What a binder needs on one face of a SixA phosphatase

The surface that this binder covers is a greasy patch edged with positive charge, formed by a helix, the loop after it, a strand, and a loop near the end of the chain. It belongs to SixA, a phosphohistidine phosphatase from Turneriella parva, an enzyme that removes phosphate from histidine. The binder is a minibinder of 63 residues. Every structure here, and every effect on binding, was computed by scoring interfaces in predicted models; nothing was measured.

Target sequence: MAQKEKLIKTVFLVRHAKAEPQDVKKSDHERRLVDKGMRHAEKMASLVAGFRFPPEVICTSSAARAKETAAIFAEALKIKDSVEVADDLYSSSAQSYLQKIQKTGDETHAMMLVGHNPVLEDLLVMLTSRSPFHCKMPTCGIAIIHFHVTLWSEIRPATGILRSLLYPKLFLE

Starting design: SEKRRQALAEDIEFFFGFLRHQKKQGDIDPDIVHAARKTIDKLAKLDPGAAAKYRAQLAEILQ

Predicted complex (target, then binder):
């Protein structure tokens, strides 16, 4: 490998932005973002696009609200051609998300997952801790996790360092 | 345009909210600083006076 090979792999975990309320007459899978959710996603995407090492690929749940959130991030990051829609992330376990992380191509240094609670909160705990703890990821919240590994396949539970948990707040009105 | 200028200013204000909060916690995120600087540089092309003021505010936050 070249001397410029990264010593850090970065995972961005994103809970989809604010969506329409649940309606017993409508499919949950097809609930879409509301205007406030789109505005929050655009602001968070602008922030992430300004990072020194932003996400290079996005893997998203197939739910409409997750795909729409991913599309907003992909536009800001200028990586529309690097979005994977994964049906198996809609009703999935933290372990299934970990497998997606481990299968990330090794030319990639940072990847983003867009998904749902509670599985994203479970995944955050799994990746960063040997013991359970309570955490909260608001809609359009972003957890940024560093792994000191050479290969994505080397990522294991409890080896991640939570660098930041960012989310829309009072600052967005 | 005026819309672009205002959108850049709103983004800078948003980023500063994160930075001021982090400063109180004692741990500024250098990626948010980088995002703020990059956005101020874009604003400078449209409104150099406003950009200079934001640069001074950023320096104040980071001291």
């Amino acid at each position: 490998m070249a001397q410029k090979e990264k010593l850090i792999k970065t995972v961005f975990l994103v809970r989809h932005a604010k969506a329409e309320p649940q309606d017993v007459k409508k499919s949950d899978h097809e609930r879409r973002l509301v205007d406030k959710g789109m505005r929050h996603a655009e602001k968070m995407a602008s922030l992430v696009a300004g990072f020194r090492f932003p996400p290079e690929v996005i893997c998203t749940s197939s739910a409409a609200r997750a795909k729409e959130t991913a599309a907003i991030f992909a536009e800001a990051l200028k990586i529309k051609d690097s979005v994977e829609v994964a049906d198996d992330l809609y009703s999935s376990s933290a372990q299934s998300y970990l497998q997606k992380i481990q299968k990330t191509g090794d030319e990639t240094h940072a990847m983003m997952l867009v998904g749902h609670n509670p599985v994203l909160e479970d995944l955050l705990v799994m990746l960063t801790s040997r013991s359970p703890f309570h955490c909260k990821m608001p809609t359009c919240g972003i957890a940024i996790i560093h792994f000191h590994v050479t290969l994505w396949s080397e990522i294991r539970p409890a080896t991640g360092i939570l660098r930041s948990l960012l989310y829309p707040k009072l600052f967005l009105e | 345009s005026e819309k672009r200028r205002q959108a850049l200013a709103e983004d800078i204000e948003f980023f500063f909210g994160f930075l001021r909060h982090q400063k109180k916690q004692g741990d500024i995120d250098p990626d948010i600083v980088h995002a703020a600087r990059k956005t101020i540089d874009k604003l400078a092309k449209l409104d150099p006076g406003a950009a200079a003021k934001y640069r001074a505010q950023l320096a104040e936050i980071l001291q």

On the target, the helix offers K43, M44, S46, L47 and G50, the next loop F51 and R52, the strand R163 and S164, and the late loop L170, F171 and L172. On the binder, helix 1 brings E10 and D11, which form salt bridges with K43, and F14, F15 and F18, which lie on the greasy patch. Helix 2 brings D31, paired with R52, along with I32, H34 and A35. Each trial below makes substitutions in the best design so far, and each is worth a guess before reading on.

Trial 1 makes E10R/K38Y. In the starting design, E10 forms a salt bridge with target K43, while K38 only grazes A49 and G50. What happens when the acid becomes a base and the lysine becomes an aromatic ring?

Result: the pair is predicted to diminish binding by a large margin, so the starting design remains the best so far. R10 finds no lasting partner, Y38 rests on G50, and binder D31 loses its hydrogen bond to the backbone of R52. A likely factor is that R10 and K43 are both positive and should repel each other, though K38Y changed alongside.

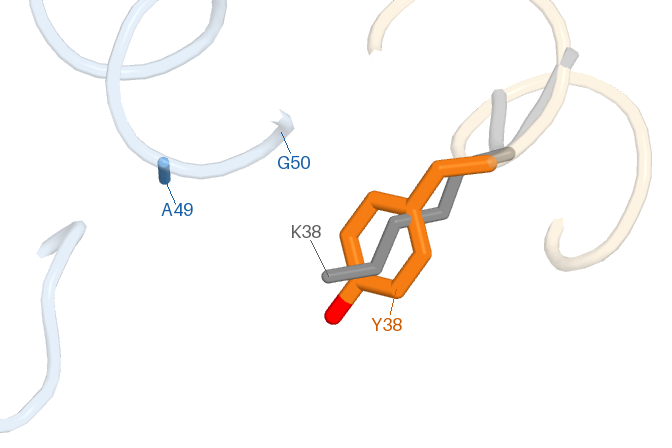
Close-up of K38Y near target residues A49 and G50, with the old side chain gray, the new one orange and the target blue. The close-ups each come from a single predicted structure, whose polar contacts are dashed; the text counts only contacts that most of the models share.

Trial 2 makes F14M/H34S. F14 lies against target K43, M44, F171 and L172; H34 hydrogen-bonds to the backbone of G50 and touches R52. Can smaller side chains do both jobs?

Result: the double substitution is superior by the score, and it becomes the best design so far. M14 keeps K43, M44 and F171 but lets go of L172, and S34 keeps the hydrogen bond to G50. Elsewhere, Q22 now bonds to S164 and D27 pairs with R163. Perhaps the smaller side chains suffice because they keep the main contacts; which one helps more is unknown.

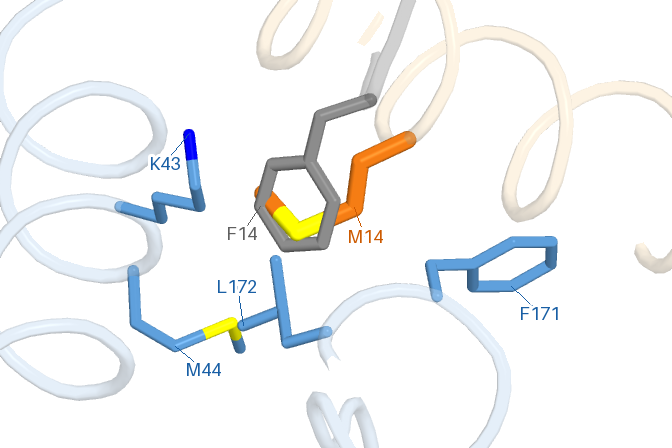
Close-up of F14M beside target residues K43, M44, F171 and L172.

Trial 3 makes K3R/M14F/G17K. Neither K3 nor G17 touches the target steadily, and M14 covers K43, M44 and F171. Does restoring the phenylalanine, with a new lysine one turn further on, change the picture?

Result: the set is predicted to be neutral, and it is not carried forward. F14 regains L172, K17 reaches F171, and K38 hydrogen-bonds to the backbone of F51. Against that, Q22 loses S164 and D27 loses R163. The gains and losses may simply offset each other.

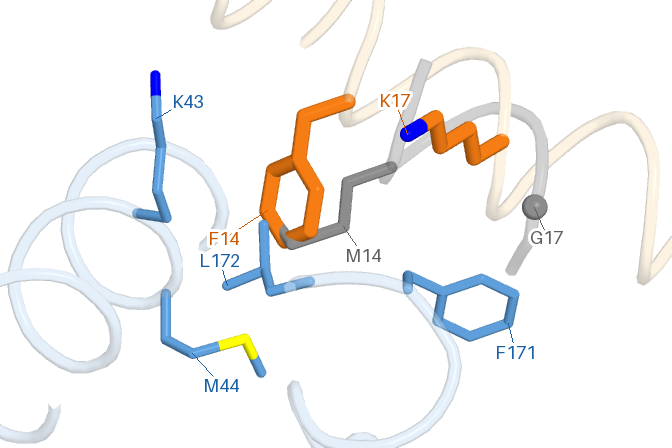
Close-up of M14F and G17K beside target residues K43, M44, F171 and L172.

Trial 4 makes D11M/M14F/D27N. D11 holds K43 by a salt bridge and S46 by a hydrogen bond, M14 covers K43, M44 and F171, and D27 pairs with R163. How does the interface fare with two acids fewer?

Result: it is far inferior by the score, and the best design so far stays in place. M11 still touches K43 and S46, while F14 trades F171 for P168. N27 has no contact, and although D29 takes over the pairing with R163, E10 loses K43. Asparagine carries no charge, so it cannot replace the salt bridge of D27; how much each substitution costs cannot be separated.

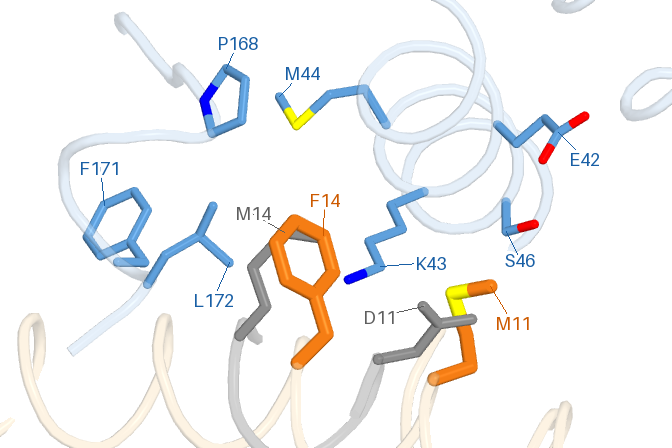
Close-up of M14F and D11M with target residues E42, K43, M44, S46, P168, F171 and L172.

Trial 5 makes F18V/Q22V/D29Q. F18 sits among M44, L47, L166, Y167 and F171. Q22 hydrogen-bonds to S164, and D29 does the same while also lying against R163. What if the ring shrinks and both polar partners of S164 change?

Result: binding is predicted to drop sharply, and the substitutions are dropped. V18 reaches only F171, V22 grazes L166, and Q29 touches nothing steadily. Valine is much smaller than phenylalanine, which probably explains the contacts lost at position 18, but the three changes share the blame.

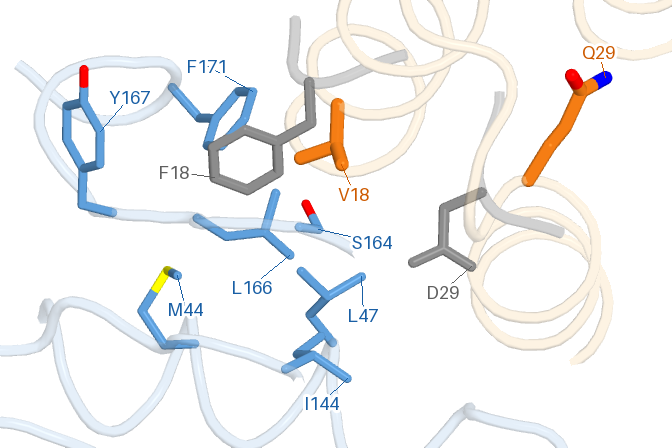
Close-up of F18V and D29Q with target residues M44, L47, I144, S164, L166, Y167 and F171.

Trial 6 makes E10R/D11H/F18H. E10 and D11 both pair with K43, D11 also bonds to S46, and F18 fills the greasy patch from M44 to F171. Will the binder still settle here?

Result: the trio is predicted to be strongly deleterious, and the best design so far is unchanged. The model gives no trustworthy placement for the variant, so there are no new contacts to read. One plausible cause is that K43 loses both of its acidic partners and meets an arginine instead.

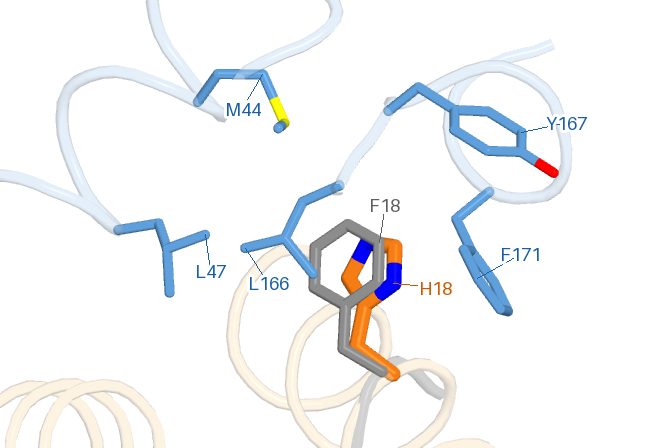
Close-up of F18H, laid onto the earlier design's pose, with target residues M44, L47, L166, Y167 and F171.

Trial 7 makes Q22M/P30Q/S34D. Q22 hydrogen-bonds to S164, P30 leans on R52, and S34 hydrogen-bonds to the backbone of G50. Might an acid at position 34, so close to R52, be an asset?

Result: the variant scores far below the best design so far, which is kept. Again the prediction does not commit to a binding pose. Without one, the contacts cannot say which of the three substitutions does the harm.

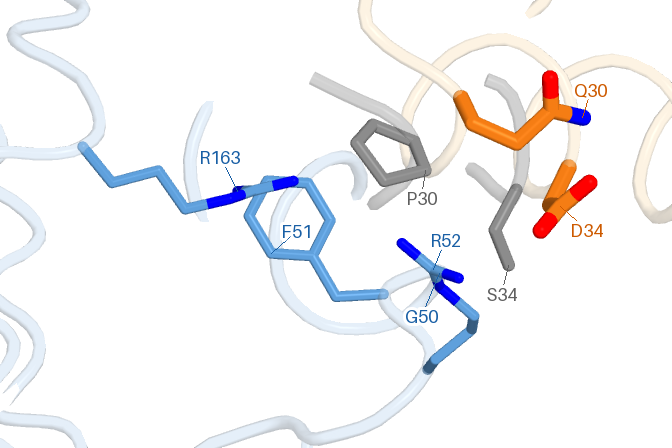
Close-up of S34D and P30Q with target residues G50, F51, R52 and R163.

Trial 8 makes F15Y/S34A/K38S. F15 rests on L47, while S34 and K38 each hydrogen-bond to the backbone of G50. How much do those two polar contacts matter?

Result: the change is predicted to diminish binding greatly, and it is not adopted. Y15 still meets L47, but A34 and S38 hold nothing steadily. D11 also loses S46, and P30 loses R52. Alanine has no polar group in its side chain to make the lost bond, which may be part of the cost.

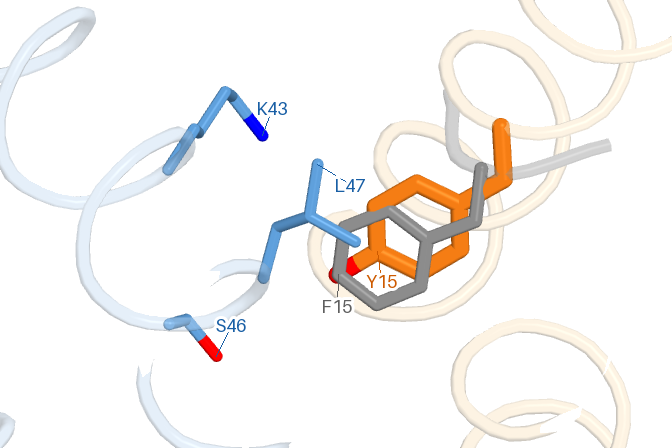
Close-up of F15Y with target residues K43, S46 and L47.

Trial 9 makes D11L/H21K/Q63S. D11 has its salt bridge with K43 and its hydrogen bond to S46; H21 and Q63 have no steady contact. Can a greasy side chain take the place of a charged one?

Result: the set is predicted to boost binding, and it becomes the best design so far. L11 lies against the same K43 and S46, K21 just brushes L170, and S63 remains free. I32 gains F171, and K38 now bonds to the backbone of F51, though F18 gives up M44 and L47. Leucine can still make nonpolar contact here, but the contacts do not fully explain the gain.

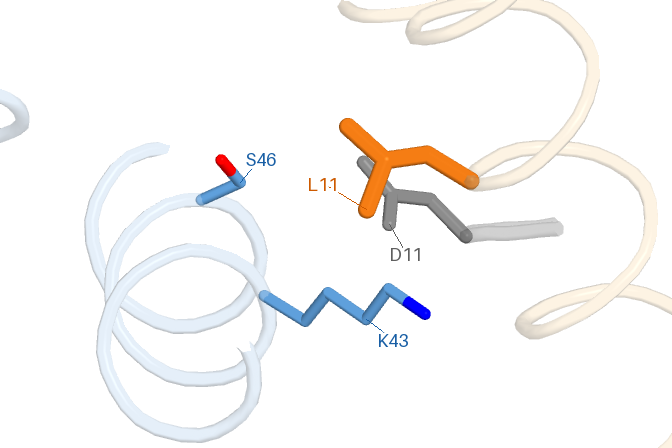
Close-up of D11L with target residues K43 and S46.

Trial 10 makes F18Y/D31E/S34Y. F18 now touches L170 and F171. D31 covers F51, pairs with R52 and hydrogen-bonds to its backbone, and S34 holds the backbone of G50. Is glutamate, with the same charge, a fair stand-in for D31?

Result: the variant is inferior by a wide margin, and the previous design stands. Y18 keeps its neighbors and adds L166. E31 keeps only the hydrogen bond to the backbone of R52, and Y34 touches F51 and R52 but no longer holds G50. Glutamate is longer than aspartate, so the same charge may no longer fit, although the other two substitutions could contribute.

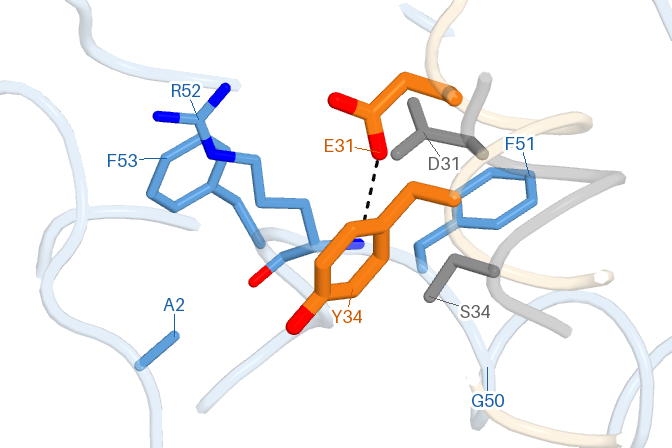
Close-up of D31E and S34Y with target residues A2, G50, F51, R52 and F53.

Trial 11 makes E10G/D31L/A35G. In this design E10 has no steady contact. D31 holds F51 and R52 as before, and A35 touches L47 and G50 and shares a backbone-to-backbone hydrogen bond with G50. What remains if all three are replaced?

Result: the combination is predicted to be severely deleterious, and nothing is carried forward. No dependable pose emerges. Leucine has no charge to pair with R52, a likely weakness, but the trial cannot isolate it.

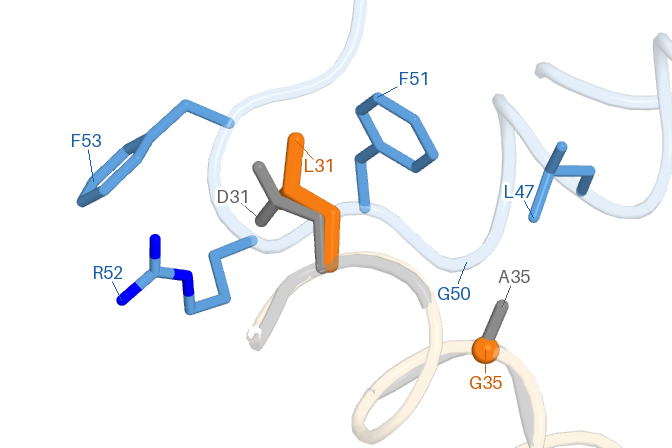
Close-up of D31L and A35G, laid onto the earlier design's pose, with target residues L47, G50, F51, R52 and F53.

Trial 12 makes L11K/D31K. L11 lies on K43 and S46; D31 holds F51 and R52. Where does the binder go with a lysine at each place?

Result: it goes elsewhere on the target, and predicted binding falls steeply, so the best design so far is kept. K11 now pairs with E56, hydrogen-bonds to the backbone of E107 and touches H109, while K31 rests on L151. Both lysines would have faced positive residues at the original site, K43 and R52, so repulsion is a reasonable guess.

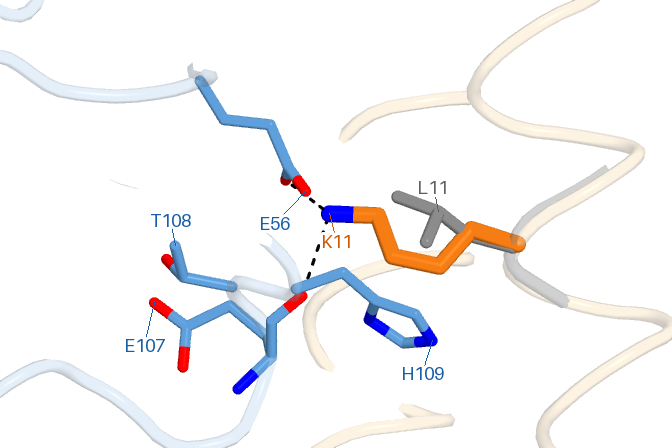
Close-up of L11K, with the old binder laid onto the new pose, and target residues E56, E107, T108 and H109.

Trial 13 makes F18L/K21Y/K38D. F18 touches L170 and F171, K21 brushes L170, and K38 rests on G50 and bonds to the backbone of F51. Could leucine replace the ring, and an acid find R52?

Result: both do find partners, yet the variant is far inferior by the score and is set aside. L18 meets L47, L166, L170 and F171, and D38 pairs with R52, but Y21 is idle. The whole binder shifts, L11 leaves K43 and S46, and P30 leaves R52. The new contacts alone do not explain the loss; the shift may matter more.

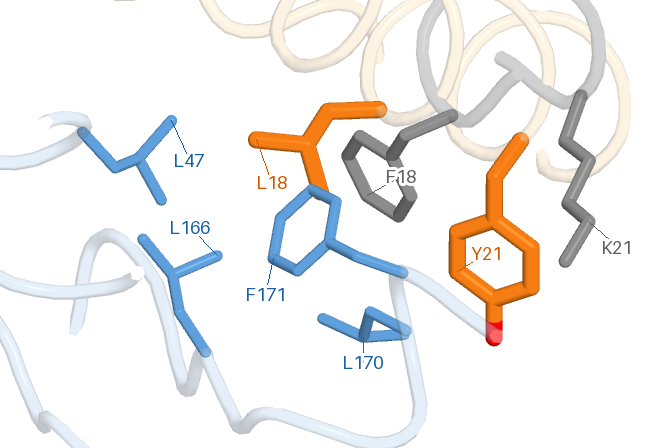
Close-up of F18L and K21Y with target residues L47, L166, L170 and F171.

Trial 14 makes F16L/D27N/K53E. In the best design so far, none of these binder residues touches the target steadily. Can substitutions away from the interface matter?

Result: they are predicted to be beneficial, and the variant becomes the best design so far. L16, N27 and E53 still make no steady contact with the target, so the contacts offer no explanation, and the credit cannot be divided.

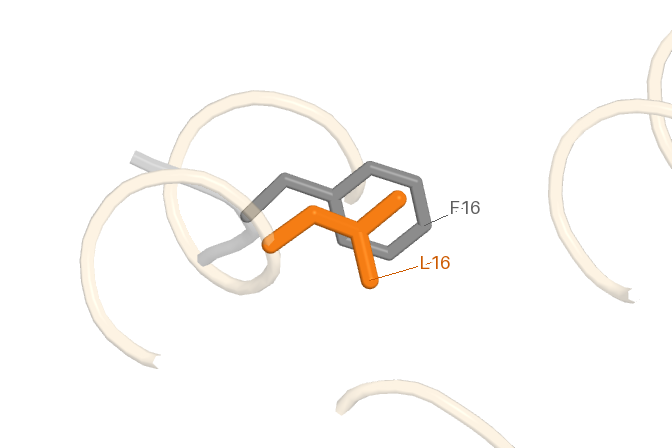
Close-up of F16L, with no target residue close enough to be drawn.

Trial 15 makes L11S/I32L/K38Q. L11 lies on K43 and S46, I32 on L47 and F171, and K38 on G50 with its bond to the backbone of F51. Are these modest swaps tolerated?

Result: the model predicts a large loss, and the earlier design is retained. It finds no convincing pose for the variant. Serine is smaller and more polar than leucine, so it probably offers less nonpolar contact, but any of the three may be at fault.

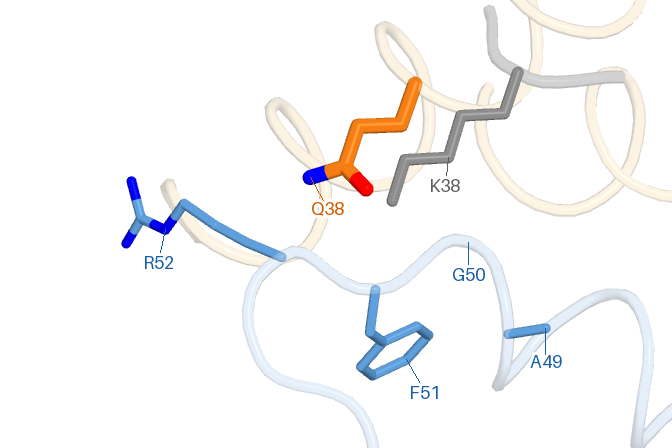
Close-up of K38Q with target residues A49, G50, F51 and R52.

Trial 16 makes F15V/K21L/D31F. F15 rests on L47, K21 brushes L170, and D31 holds F51 and R52. Does extra grease at positions 21 and 31 make up for a smaller residue at 15?

Result: it does not; the set is predicted to be highly deleterious and is rejected. The binder takes a different pose, with V15 on Y167, L21 against T128, F133 and L162, and F31 on L170. Phenylalanine cannot form a salt bridge with R52, which may help to explain why the original placement is lost.

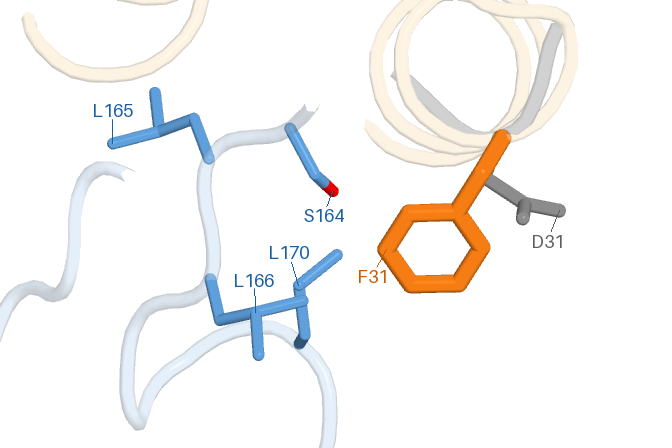
Close-up of D31F, with the old binder laid onto the new pose, and target residues S164, L165, L166 and L170.

The best design overall is the one from trial 14. It is predicted to bind far better than the start, and it carries D11L, F14M, F16L, H21K, D27N, H34S, K53E and Q63S.

Final design: SEKRRQALAELIEMFLGFLRKQKKQGNIDPDIVSAARKTIDKLAKLDPGAAAEYRAQLAEILS

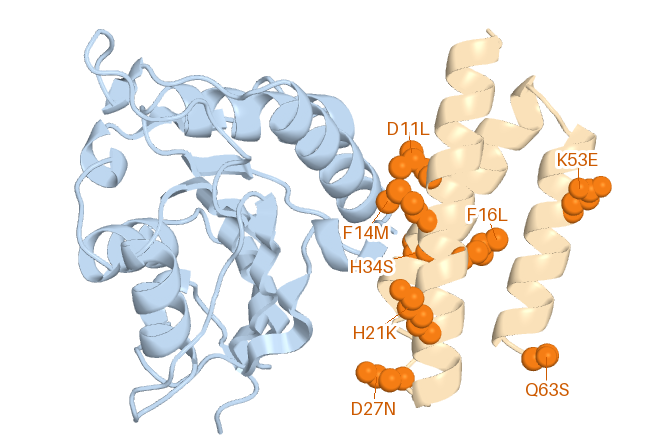
The whole final complex, with the target pale blue, the binder pale orange, and the side chains that differ from the start as orange spheres.

What does this target want from a binder? The predictions favor an aspartate at position 31, facing F51 and R52: glutamate, leucine, lysine and phenylalanine all appear only in variants that score far worse. They favor phenylalanine at 18, against L170 and F171, since valine, histidine, tyrosine and leucine all fare badly in their combinations. Phenylalanine at 15, on L47, also outlasts tyrosine and valine.

Near G50, a small polar serine at 34 and a lysine at 38 look best, with alanine at 35 and isoleucine at 32 beside them. Facing K43, an acid at 10 is the safer choice, as arginine and glycine there occur only in losing sets. Leucine at 11 and methionine at 14 belong to the best design, though phenylalanine at 14 is once neutral. What to avoid is new positive charge facing K43 or R52, and loss of the acid at 31. Because substitutions always came in groups, these are leanings, not proofs, and only an experiment can show whether the design binds.